The target is macrophage migration inhibitory factor (MIF) from Clostridia.

Target sequence: MPYIQISMSEKLDDKKIESLKAMLGEKIALLPGKSEAVLMIQIDDGKTMFFAGEAGKCAMVQVHLYKESPKEAKALFSSEVLKSLSEMADLPIDRIFLNFAEHSEWATRGSLK

Starting nanobody, numbered sequentially along the chain: EVQLVESGGGLVQAGGSLRLFCAASGFTLSGSAVAWLRQAPGKRREWVALINEEGRKFYADSVKDRFTISRDNAKNTVSLQMNSLKPEDTAIYFCARLKEGQPALWGQGTQVTVSS

This is the structural model for those sequences.
Amino acid sequence: MPYIQISMSEKLDDKKIESLKAMLGEKIALLPGKSEAVLMIQIDDGKTMFFAGEAGKCAMVQVHLYKESPKEAKALFSSEVLKSLSEMADLPIDRIFLNFAEHSEWATRGSLK
Amino acid sequence: EVQLVESGGGLVQAGGSLRLFCAASGFTLSGSAVAWLRQAPGKRREWVALINEEGRKFYADSVKDRFTISRDNAKNTVSLQMNSLKPEDTAIYFCARLKEGQPALWGQGTQVTVSS
């Protein structure tokens, strides 16, 4: 059960938001046992953000996963998502970051798994 | 006794083709994602291709349209068809089984050498 939250300093139009959603839905399948059918996405654009003391042109991607994924799959997912986000949102690759939070407990369909 | 074994590597001329195989023993590959990675001398191990549990395929940009990953669940194998080979494709090629909740299971690697 993945949940991805993206925070971005720049505002994106609806067409770009839809493209970003579609890209994440495609790339989530790089992680074993994950699919778009169980993916939740939150996109927070137009946010006041600073990196290295400089405003703007940055993003943070938080990827929440139920259970651990292999490090090699996470590495591939990370590079593919960061490259695509940089291109789609016109953001410098060195101002975009991504982390994983792997959870041992996840409630779904009204109960704890 | 759970193993992945790569085969099909060798020496080939630029523009030529090779097919690599990744065979599993002691377990079934169905239900797991399988990736091919490669490592050239003095370089980091890099992704080449992945086929997931559902058969969806993903490729590195440098090999897209030249390489094809396929799975054959009846033979318990994954293959990598490599066409239009270039000298920069020279590397040791590894397969890895990727499964939720487990570390990757690696094969030993097979050498591919593309001469100009």
């Amino acid at each position: 059960m993945p949940y991805i939250q993206i925070s971005m300093s720049e505002k994106l139009d609806d067409k770009k938001i839809e493209s970003l959603k579609a890209m994440l839905g495609e790339k989530i399948a790089l992680l074993p046992g994950k699919s778009e059918a169980v993916l939740m996405i939150q996109i927070d654009d137009g946010k006041t953000m600073f990196f290295a003391g400089e405003a703007g042109k940055c993003a943070m991607v938080q990827v929440h996963l139920y259970k651990e994924s292999p490090k090699e799959a996470k590495a591939l997912f990370s590079s593919e998502v960061l490259k695509s986000l940089s291109e789609m949102a016109d953001l410098p690759i060195d101002r975009i970051f991504l982390n994983f939070a792997e959870h041992s407990e996840w409630a779904t369909r009204g109960s704890l798994k | 006794e759970v193993q992945l074994v790569e085969s099909g590597g060798g020496l080939v001329q630029a523009g030529g083709s090779l097919r690599l195989f990744c065979a599993a023993s002691g377990f079934t590959l169905s239900g797991s994602a399988v990736a091919w990675l490669r490592q050239a001398p003095g370089k980091r191990r890099e992704w080449v291709a992945l086929i997931n549990e559902e058969g969806r395929k993903f490729y590195a940009d440098s090999v897209k349209d030249r390489f094809t990953i396929s799975r054959d669940n009846a033979k318990n194998t994954v293959s990598l068809q490599m066409n239009s080979l270039k000298p920069e494709d020279t590397a040791i090629y590894f397969c890895a089984r990727l499964k939720e909740g487990q570390p990757a299971l690696w094969g030993q690697g097979t050498q591919v050498t593309v001469s100009s």

Nothing here was measured in an experiment; all structures and effects on binding are computational predictions.

The first variant carries A33Y in the nanobody's CDR1, where the alanine only grazes target P32. It is expected to be a stronger binder than the starting design. Y33 lies against target L30 and P32 and hydrogen bonds to the L30 backbone, while binder L50 loses its packing on L30 and L76. The tyrosine probably fills space that alanine left empty, with its hydroxyl fixing the ring in place. This variant becomes the reference, the best design so far, on which further swaps are made.

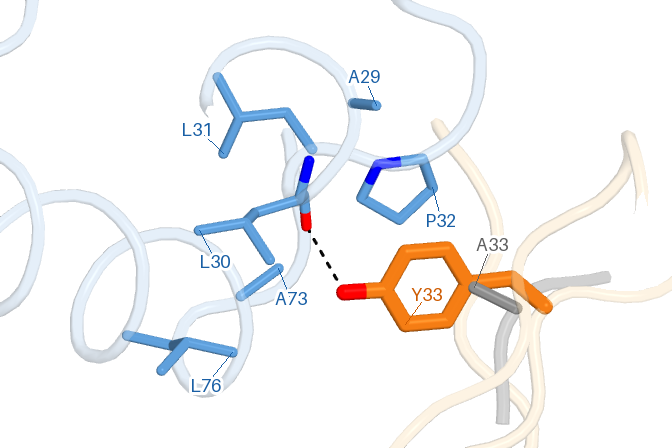
A33Y beside target L30, P32 and L76, with the old side chain in gray, the new one in orange and target residues in blue. The close-ups each come from a single predicted structure, whose polar contacts are dashed; the text counts only contacts that most of the models share.

E100G, in CDR3, removes a glutamate that forms a salt bridge with target K34 and rests against K67. Predicted binding is far weaker, and the variant cannot be placed reliably on the target. Glycine gives up the negative charge that suits these lysines and also loosens the backbone; either could contribute.

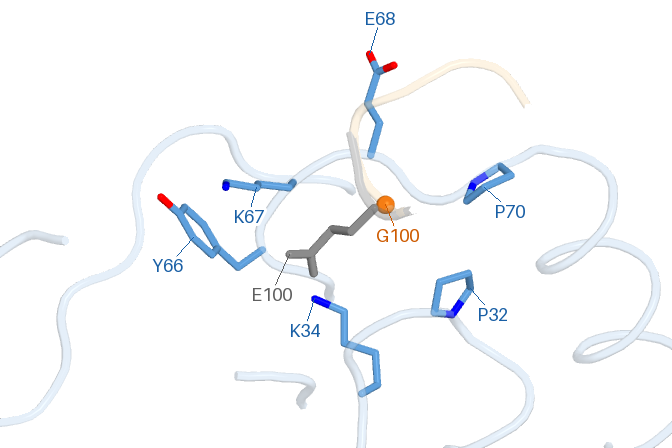
E100G laid onto the earlier design's pose, near target K34 and K67.

The next variant combines N52L and E53Y in CDR2 with L98N in CDR3. In the reference, N52 brushes target A29, E53 lies on P32 and hydrogen bonds to the G33 backbone, and L98 contacts P70 and A73. The variant ranks much lower, with no dependable binding mode. A polar asparagine may suit the nonpolar P70 and A73 poorly, but the three effects cannot be separated.

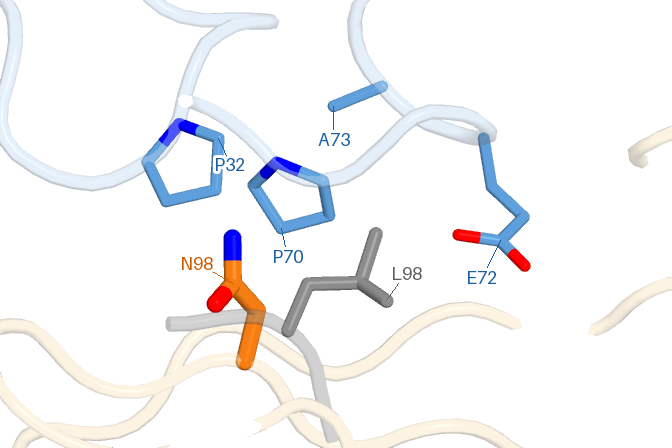
L98N overlaid on the earlier design's pose, near target P70 and A73.

F58I replaces a CDR2 phenylalanine that sits on A29 and L30, at the end of a target helix. The swap is predicted to be deleterious. I58 touches the same residues, so the contacts alone do not explain the drop; a flat ring may cover this surface better than a short, branched chain.

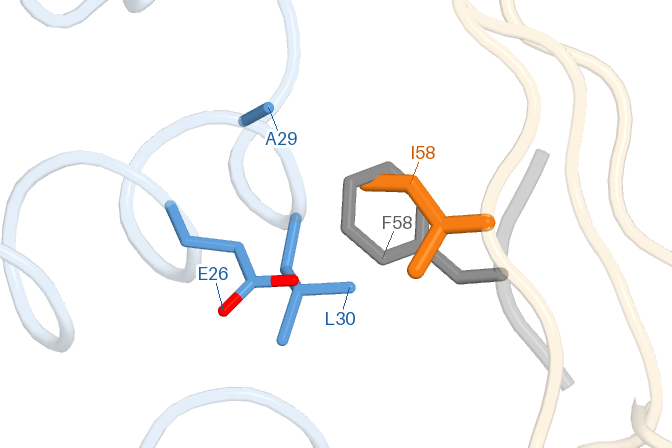
F58I with target E26, A29 and L30.

Y33H, E53R and G101R are tried together. Y33 and E53 engage the target from L30 to G33, and G101 makes a backbone-to-backbone hydrogen bond with target E68. This variant is expected to be a much weaker binder, and its placement is uncertain. Histidine lacks the reach of tyrosine, and the arginines add positive charge near a surface bearing K34 and K67, though no single swap can be blamed.

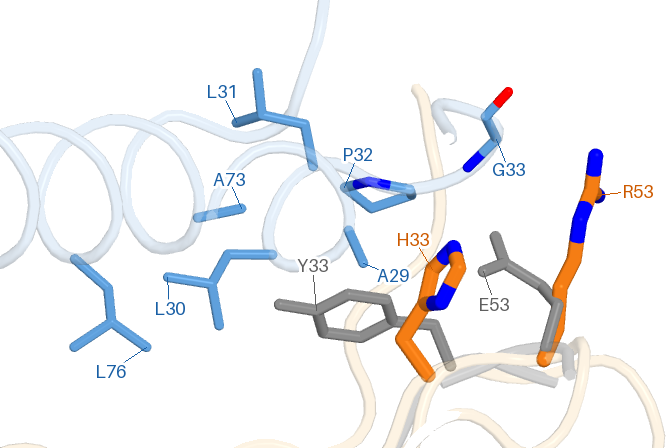
Y33H and E53R beside target L30, P32 and G33.

Another variant brings together F58Y, L98F and G101V. The old F58 contacts target A29 and L30, L98 contacts P70 and A73, and G101 bonds to the E68 backbone. Predicted binding is stronger. Y58 stays on L30, F98 lies against P70 and E72, and V101 keeps the backbone bond while adding packing on K67. Extra nonpolar surface against the proline ring and the lysine's carbon chain may help, but the credit belongs to the set. All three swaps enter the reference.

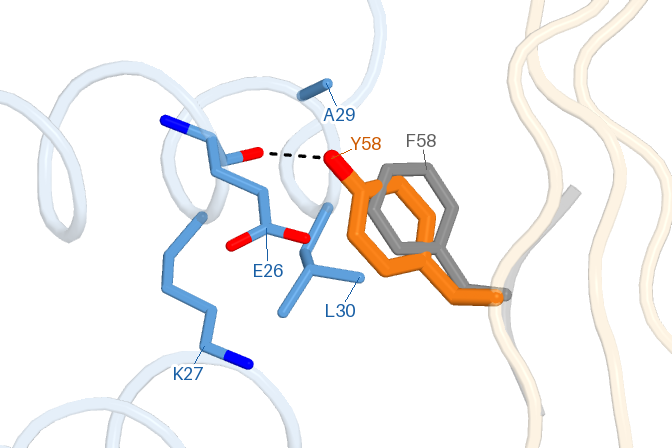
F58Y with target E26, K27, A29 and L30.

Y33V, R56T and A104R change a residue in each CDR. Y33 is anchored on target L30 and P32, whereas R56 only skims G25, E26 and A29, and A104 skims E72. The combination is predicted to be strongly deleterious and yields no reliable complex. Valine can supply neither the ring nor the hydroxyl of Y33, but the other swaps may share in the loss.

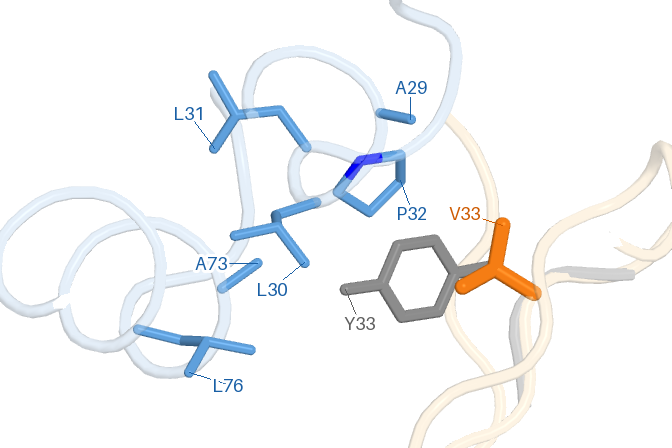
Y33V superimposed on the earlier design's pose, near target L30 and P32.

A104P alters only the CDR3 alanine that lightly touches target E72. The variant ranks higher. P104 makes just glancing contact with P70 and E72, too little to account for the gain. Proline restricts the backbone, so it may steady the loop in a shape that fits the target. It is carried forward in the new reference.

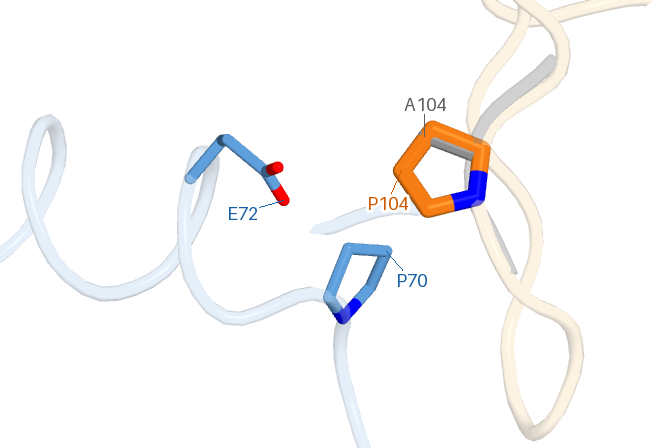
A104P beside target P70 and E72.

L50M changes a CDR2 leucine that now makes only faint contact with target L30 and L76. The swap is predicted to be neutral. M50 packs against L30, but one sizeable hydrophobic side chain seems to serve about as well as the other. The reference keeps L50.

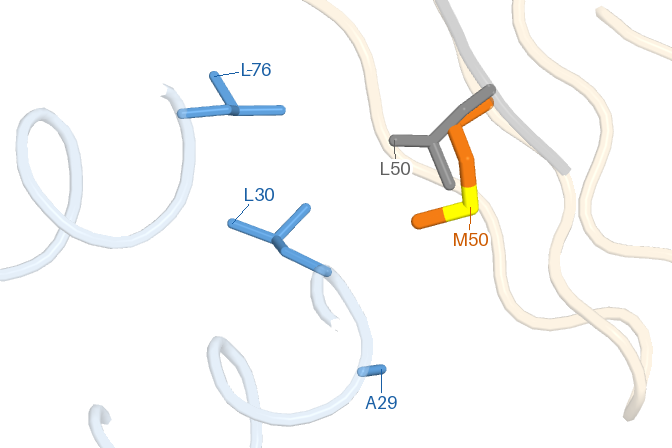
L50M with target A29, L30 and L76.

The following variant carries Y58N, F98L and E100Y. In the current reference, Y58 spans target L30, L76 and E80 and hydrogen bonds to E80, F98 lies on P70 and E72, and E100 pairs with K34 and touches K67. Predicted binding is much weaker, with no trustworthy arrangement of the two proteins. Leucine at 98 was compatible with binding in earlier models, so suspicion falls more on the loss of the Y58 ring and the E100 charge.

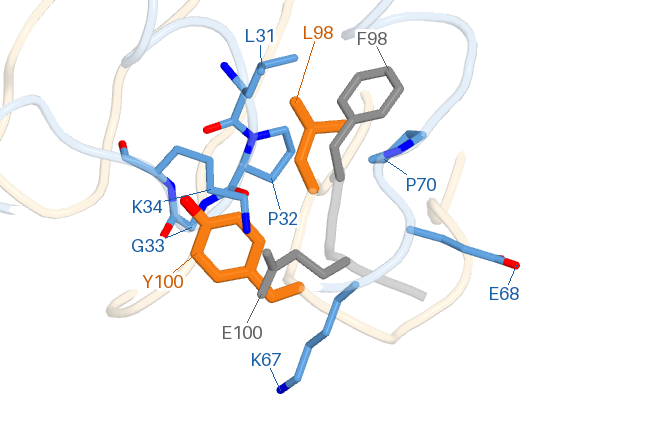
E100Y and F98L laid onto the earlier design's pose, near target K34, K67 and P70.

R56S comes with F98W and E100W. R56 lies at the fringe of target E26 and A29, F98 covers P70 and E72, and E100 holds its salt bridge to K34. This variant ranks far lower and also lacks a credible binding mode. The tryptophans may crowd CDR3, and the salt bridge can no longer form, but neither cause is isolated.

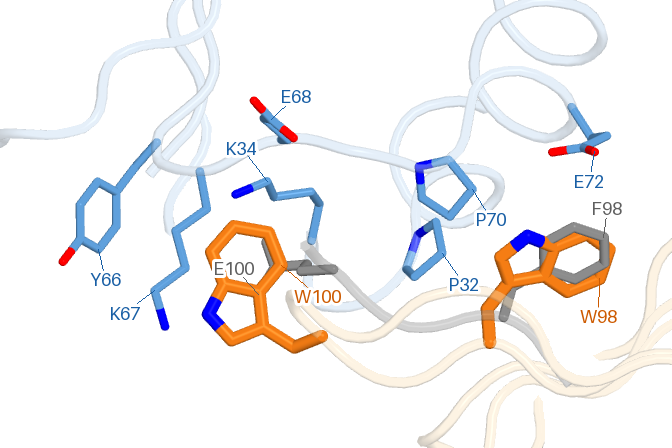
E100W and F98W overlaid on the earlier design's pose, near target K34, K67, P70 and E72.

E53L changes just the glutamate that rests on target P32 and hydrogen bonds to the G33 backbone. The result is expected to be a far weaker binder. L53 loses both interactions and merely grazes G33. A glutamate carboxylate can accept a hydrogen bond from an exposed backbone amide and a leucine side chain cannot, which probably matters on this loop.

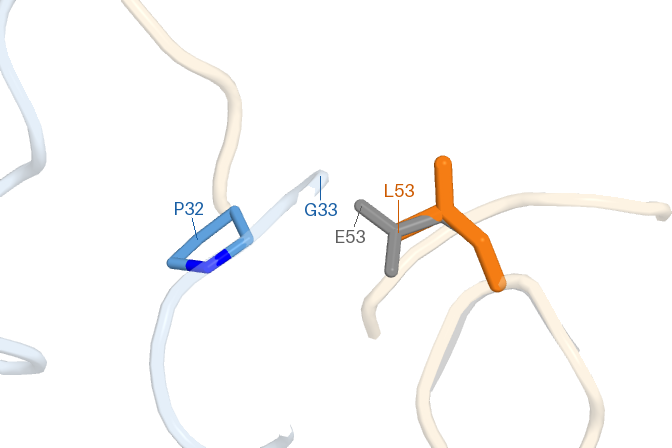
E53L beside target P32 and G33.

Y33R replaces the tyrosine that packs against target L30 and P32 and bonds to the L30 backbone. The swap is predicted to be highly deleterious. R33 still touches P32, but bonds to the A29 backbone instead, and the nanobody shifts on the target. Framework residue W47 trades its contacts with E72 for one with L30, and E53 comes off P32. A flexible, charged chain apparently cannot hold the position that the tyrosine ring sets.

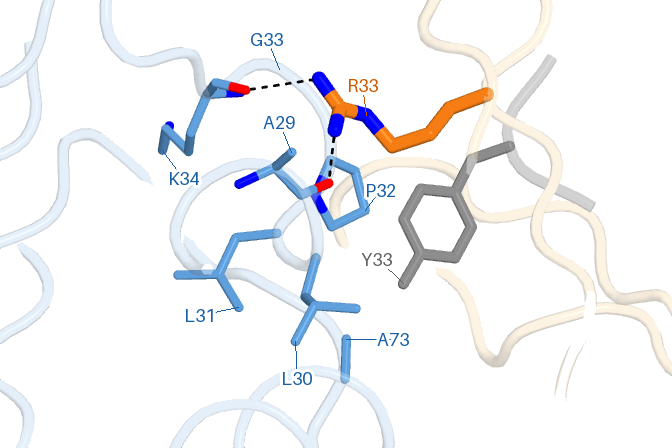
Y33R with target A29, L30 and P32.

L50G strips away the side chain that lightly touches target L30 and L76. Predicted binding is weaker, and G50 makes no lasting contact with the target. Since methionine was tolerated, this position seems to need hydrophobic bulk, perhaps to fill space or to support neighboring binder side chains.

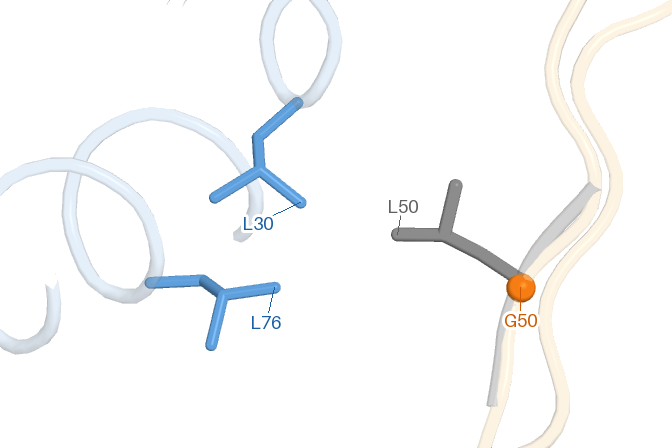
L50G near target L30 and L76.

P104R exchanges the proline at the edge of target P70 and E72. The variant ranks much lower. R104 does pack on E72 and forms a salt bridge with it, but binder E100 loses its contact with K67. Giving up the compact, rigid proline may disturb CDR3 by more than the new charge pair repays, a reminder that an added contact need not improve a design.

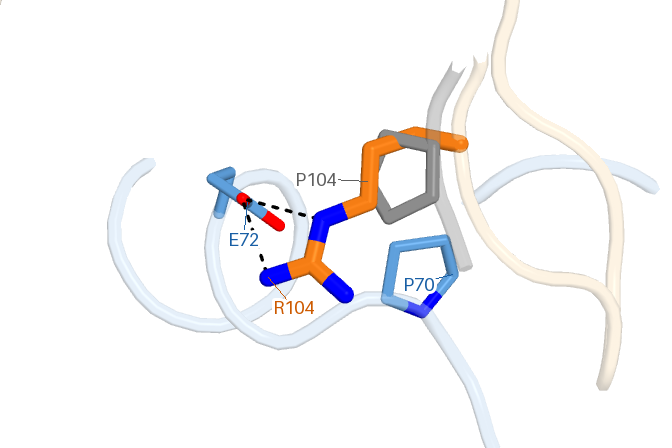
P104R beside target P70 and E72.

Y33N, Y58L and E100M are applied together. Y33 engages target L30 and P32, Y58 engages L30, L76 and E80, and E100 engages K34 and K67. Predicted binding is far weaker. N33 touches P32 and bonds to the A29 backbone, L58 contacts E26 and L30 with no bond to E80, and M100 lies on P32 with no salt bridge. Binder W47 leaves E72 for L30 and E80, and E53 loses its packing on P32. Replacing several anchors at once seems to rearrange the interface, with each swap's share unknown.

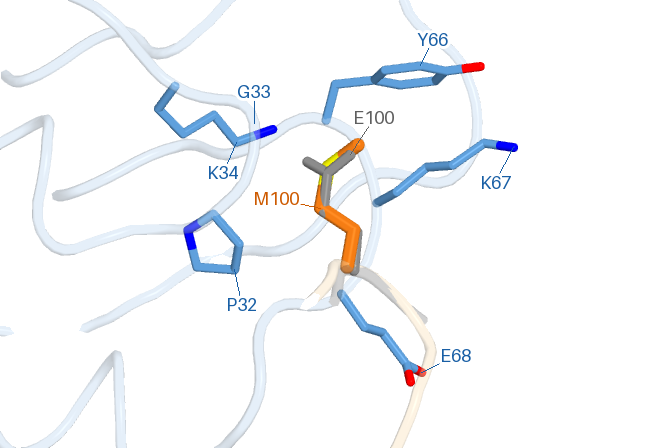
E100M with target P32, K34 and K67.

The best design overall is the reference carrying A33Y, F58Y, L98F, G101V and A104P. It is expected to be a much stronger binder than the starting nanobody, and its interface is modelled with confidence.

Final sequence: EVQLVESGGGLVQAGGSLRLFCAASGFTLSGSYVAWLRQAPGKRREWVALINEEGRKYYADSVKDRFTISRDNAKNTVSLQMNSLKPEDTAIYFCARFKEVQPPLWGQGTQVTVSS

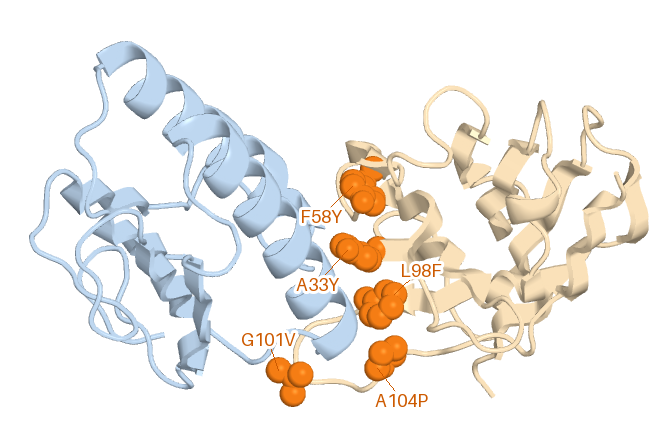
The whole final complex, with the target in pale blue, the binder in pale orange and the side chains that differ from the start as orange spheres.

For this target, the predictions favor aromatic side chains on its nonpolar patches, with well-placed polar groups around them. Binder position 33 does best with tyrosine, covering target L30 and P32 and bonding to the L30 backbone. Position 58 favors a ring, and tyrosine there reaches L30, L76 and E80. Glutamates are preferred at 53, for the target's G33 backbone, and at 100, for K34 and K67. F98 on target P70 and V101 on K67 belong to the favored design, though their separate value is untested. Position 104 favors proline, and position 50 accepts leucine or methionine. The framework also contributes in the model, with W47 on target E72, A73 and L76, W106 on E72, and D61 paired with K83; none of these was varied.

The predictions argue against giving up either glutamate, placing arginine at 33 or 104, putting isoleucine in place of the ring at 58, or cutting position 50 down to glycine.